Engineer: The target is YscW, a type III secretion system chaperone from Pseudomonas: MRKTLLFSVFLALGGCVSVPSPPAPLIDVRGQVRTPSPISQPAYVSVRLYSVTQQQLRLVAQARYRVTALPLHFAFRLMPTQVVGDSLLVRSELAWSDDGAVQSRSWQSVVPGESMNMQLGQLPCYPKCTISAATK

The starting nanobody, numbered sequentially along its chain, is: EVQLVESGGGLVQPGGSLRLSCAASGFTFSSYDMSWVRQAPGKGLEWIGRIDPGGSAYYNPSLQSLVTISRDNSKNTLYLQMNSLRAEDTATYYCARLAKHDPGLPEFWGQGTTVTVSS

Analyst: All structures and binding changes here come from computed predictions of the interface, not from measurements.

Engineer: How do the binder replacements Y to M at position 58, L to W at 105 and P to F at 106 look for binding?

Analyst: Poor; predicted binding deteriorates, so the start remains the incumbent. Position 58 is in CDR2 and the others are in CDR3. Neither design is placed reliably on the target, so no contacts explain the result.

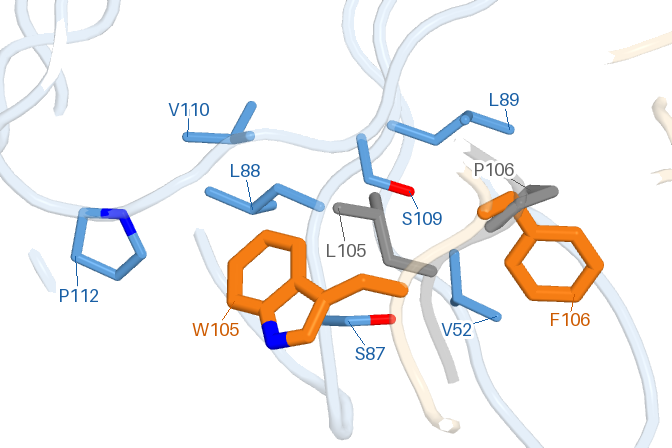
L to W at 105 and P to F at 106, with old side chains gray, new ones orange, and target residues including V52, L89 and S109 blue. Dashes in these pictures mark polar contacts in a single prediction; the discussion ignores those that don't recur across predictions.

Engineer: What is the net effect of G to D at position 104, in CDR3?

Analyst: A net gain in predicted binding, making this the incumbent. The binder now has a credible pose. D104 forms salt bridges with target R91 and R105, rests against that R105, and has a backbone hydrogen bond to target W107. Glycine offers the arginines no charge, so the carboxylate plausibly anchors the loop.

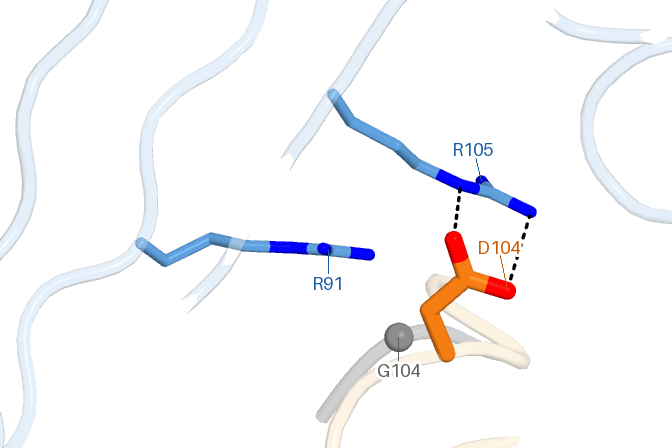
G to D at 104, with target R91 and R105 and the old binder overlaid on the new pose.

Engineer: Is this binder improved by E to Y at position 107?

Analyst: It appears so in the prediction, and the replacement is kept. The CDR3 glutamate only grazes target Q55, Q56 and L57. Tyrosine packs against L57, a strand residue, and their backbones share a hydrogen bond. An aromatic ring probably suits that leucine better than a charge does.

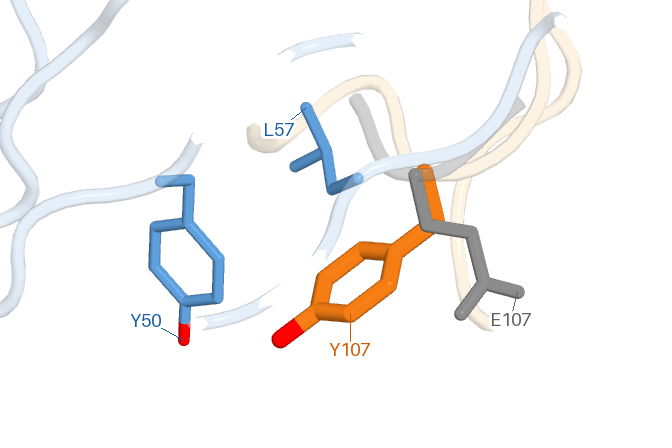
E to Y at 107, with target Y50 and L57.

Engineer: How does D to N at position 104 look?

Analyst: Very poor; predicted binding falls sharply, and D104 stays. With asparagine there is no dependable pose. It is about the size of aspartate but neutral, which suggests that the salt bridges to target R91 and R105 matter more than shape alone.

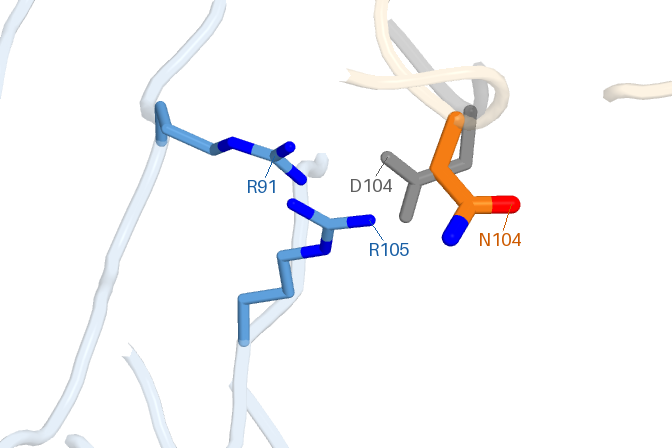
D to N at 104, overlaid on the earlier pose beside target R91 and R105.

Engineer: What is the net effect of P to W at position 106?

Analyst: A large predicted loss. The proline lies against target W107, whereas the variant cannot be placed with confidence. Tryptophan may be too bulky here, or CDR3 may need proline's constrained backbone.

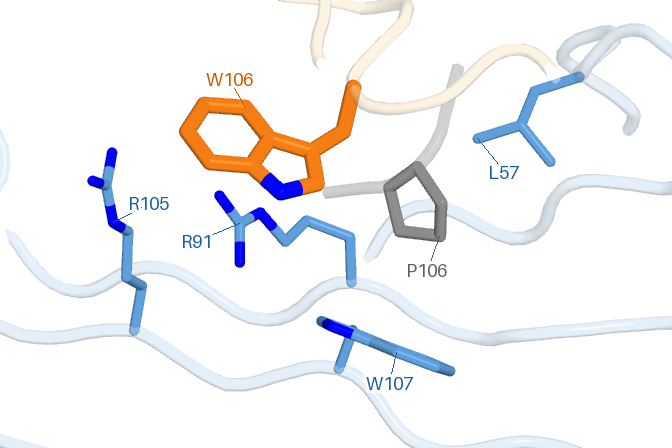
P to W at 106, overlaid on the earlier pose near target L57, R91, R105 and W107.

Engineer: Is the binder improved by L to A at position 98, H to E at 101 and P to Q at 103 together?

Analyst: It appears so; modelled binding improves, and all three CDR3 replacements carry forward. Position 98 has no consistent target contact either way. H101 leans on target T135, while E101 only brushes target R105, as do both proline and glutamine at 103. Extra negative charge near the arginines might help, but these contacts explain little, and no single replacement can take the credit.

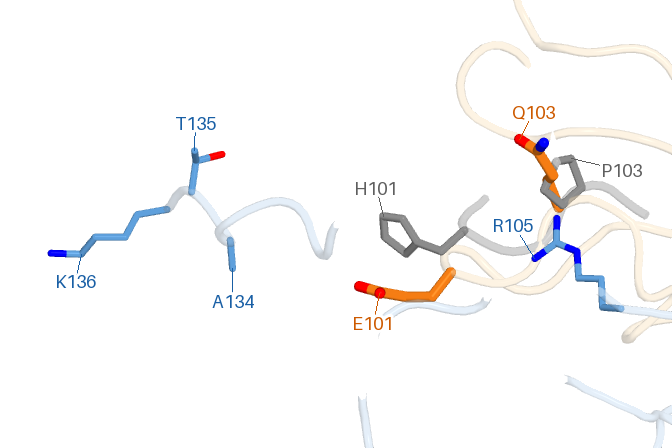
H to E at 101 and P to Q at 103, with target R105 and T135.

Engineer: How do D to I at position 102, D to K at 104 and P to N at 106 look?

Analyst: Very poor; computed binding drops steeply, and the incumbent stands. Its D102 and D104 both pair with target R91 and R105, although D102 also sits near the like charge of target E93, and its P106 touches target W107. The variant has no reliable pose. Removing two acids and facing arginines with lysine is a likely cause, but this round cannot separate the effects.

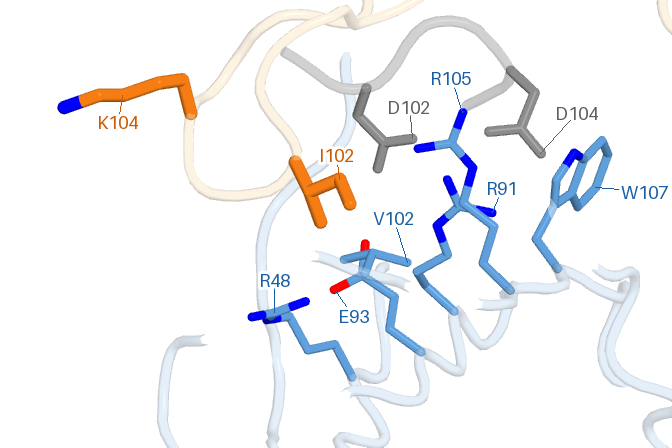
D to I at 102 and D to K at 104, overlaid on the earlier pose near target R91, E93 and R105.

Engineer: What is the net effect of D to Y at position 104?

Analyst: A heavy loss in predicted binding, with no trustworthy pose. A large neutral ring presumably cannot stand in for the charge pairing with target R91 and R105.

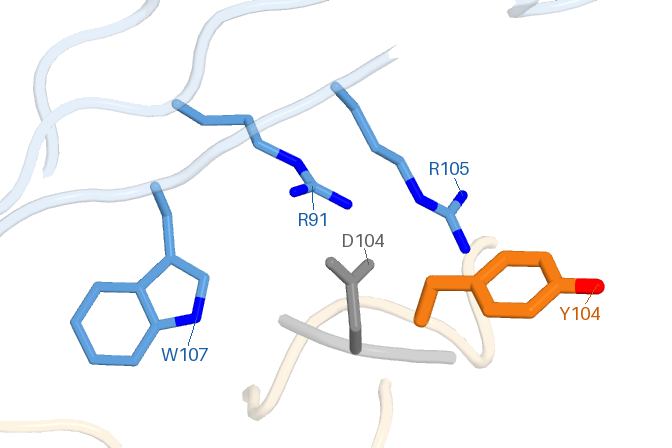
D to Y at 104, overlaid on the earlier pose with target R91, R105 and W107.

Engineer: Is the binder improved by Y to R at position 107?

Analyst: It appears not; predicted binding worsens greatly. Tyrosine has both packing and a backbone hydrogen bond with target L57, while arginine leaves the placement uncertain. A flexible, charged side chain seems a poor partner for that leucine.

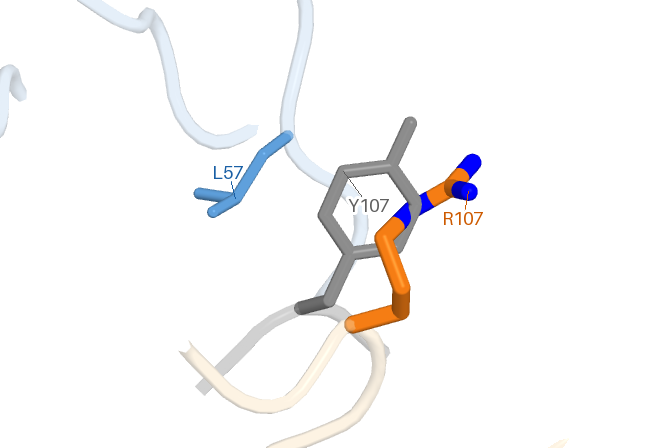
Y to R at 107, with target L57.

Engineer: How does Y to T at position 107 look?

Analyst: Poor; modelled binding declines, so Y107 stays. Threonine keeps the backbone hydrogen bond with target L57 but loses the packing, probably because it is too short. The side chain thus seems to add something beyond backbone pairing.

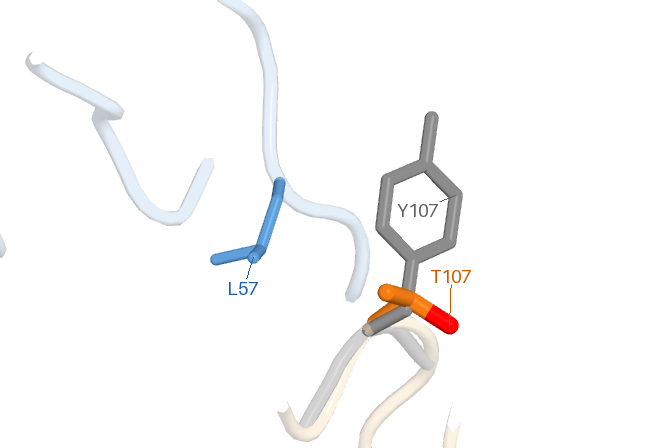
Y to T at 107, with target L57.

Engineer: What is the net effect of P to W at position 106, now that the incumbent carries A98, E101 and Q103?

Analyst: Again a large predicted loss. Proline's contact with target W107 gives way to an unresolved pose, so the changes earlier in the loop do not appear to make tryptophan tolerable.

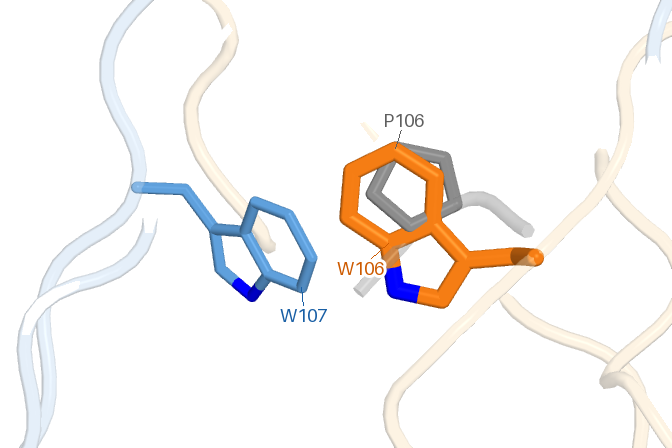
P to W at 106, with target W107.

Engineer: Is the binder improved by D to S at position 104?

Analyst: It appears not; binding is expected to be far weaker, and no convincing pose emerges. Serine can form hydrogen bonds but cannot replace the salt bridges to target R91 and R105. As with asparagine and tyrosine, the missing charge is the likeliest explanation.

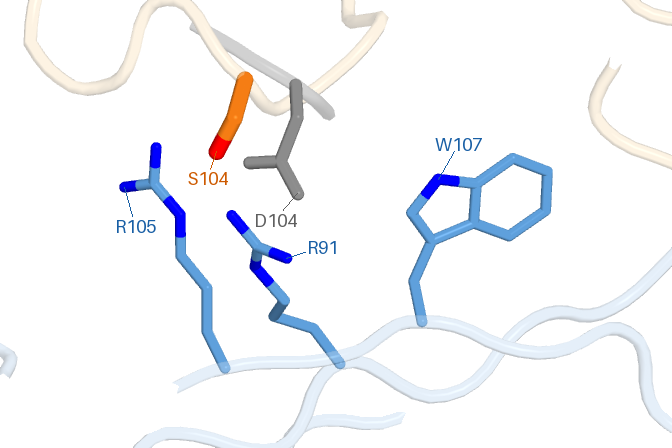
D to S at 104, overlaid on the earlier pose with target R91, R105 and W107.

Engineer: How does F to Y at position 108 look?

Analyst: Unremarkable, with predicted binding about the same, so F108 is retained. Either ring at this CDR3 position rests on target Q56, and the added hydroxyl gains no evident partner.

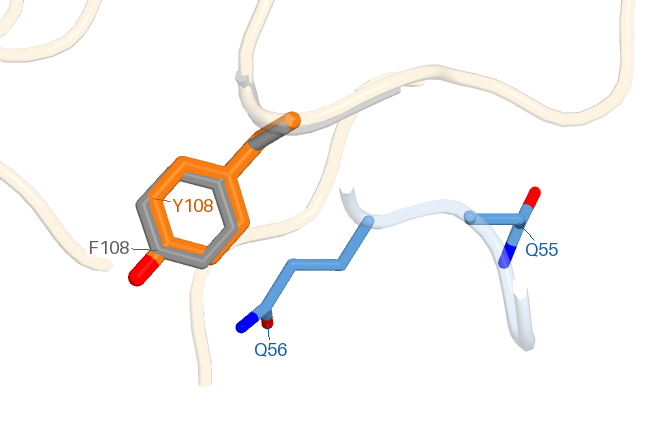
F to Y at 108, with target Q55 and Q56.

Engineer: What is the net effect of L to W at position 105 alone?

Analyst: A large loss in computed binding. Leucine nestles among target L57, R91 and W107, and with tryptophan the binder has no settled position. The space probably accommodates a medium hydrophobic side chain but not a double ring.

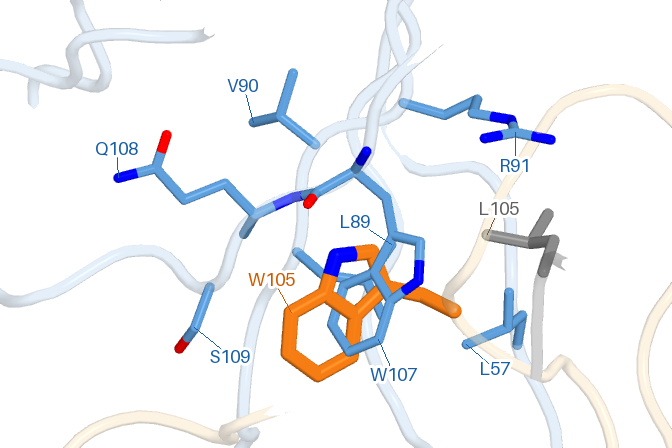
L to W at 105, overlaid on the earlier pose among target L57, L89, R91 and W107.

Engineer: Is the binder improved by Y to I at position 107?

Analyst: It appears not; predicted binding is much worse. Isoleucine still touches target L57, but the backbone hydrogen bond disappears, as does the packing of binder W109 against target V52. Hydrophobicity alone seems insufficient; isoleucine may shift this stretch of backbone out of alignment.

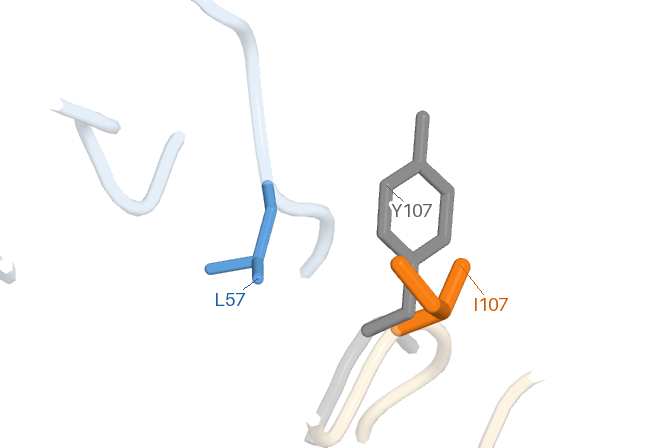
Y to I at 107, with target L57.

Engineer: How does Q to D at position 103 look?

Analyst: Promising: predicted binding improves, and this becomes the incumbent. Glutamine only skims target R105, whereas aspartate forms salt bridges with both R91 and R105. Binder D102 gives up its own bridges to them, is no longer close to target E93, and gains a backbone hydrogen bond to target R105. The benefit may come from keeping the arginines paired while easing repulsion from E93.

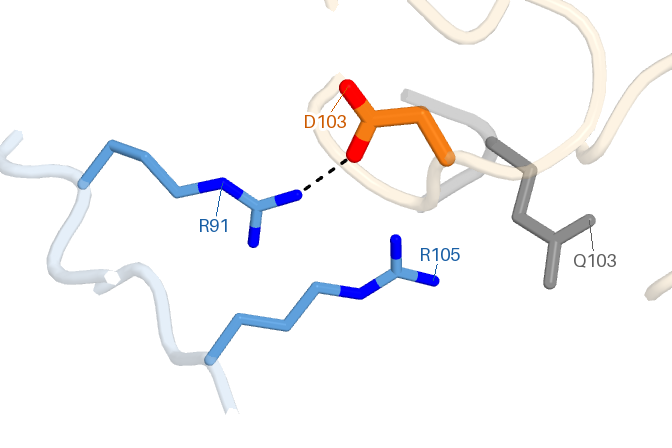
Q to D at 103, with target R91 and R105.

Engineer: Which design is best overall?

Analyst: That incumbent, with this sequence: EVQLVESGGGLVQPGGSLRLSCAASGFTFSSYDMSWVRQAPGKGLEWIGRIDPGGSAYYNPSLQSLVTISRDNSKNTLYLQMNSLRAEDTATYYCARAAKEDDDLPYFWGQGTTVTVSS

It differs from the start by A98, E101, D103, D104 and Y107. Its predicted binding is far better, and the modelled interface carries moderate confidence.

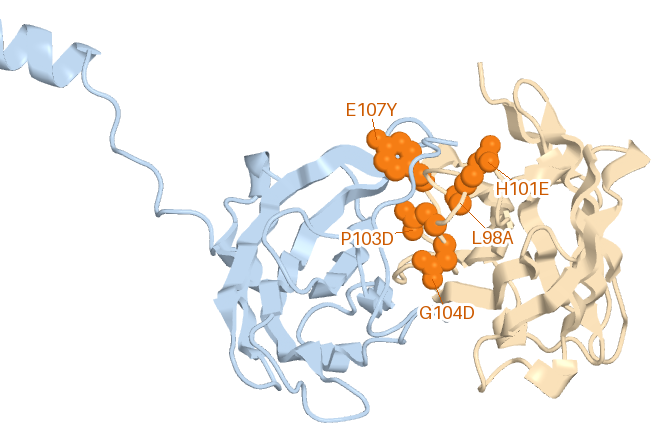
The whole final complex, with the target pale blue, the binder pale orange, and side chains that differ from the start as orange spheres.

Engineer: What does this target want from a binder?

Analyst: The predictions favor an acidic stretch of CDR3 facing target R91 and R105, with aspartate at 104 and another at 103. Next come closely fitted nonpolar residues: leucine at 105 against target Y50, L57, R91 and W107, and proline at 106 against that same tryptophan. At binder position 107 they favor tyrosine, which combines packing with backbone pairing at target L57. Position 108 accepts phenylalanine or tyrosine against target Q56.

The framework also makes contacts, though no round tests them. Binder Q39 and L45 meet target S87, binder W47 lies on target W107, and binder W109 engages target V52 and Q55.

The predictions argue against removing the negative charge at binder position 104, placing tryptophan at 105 or 106, and exchanging the tyrosine at 107 for a charged side chain, threonine or isoleucine.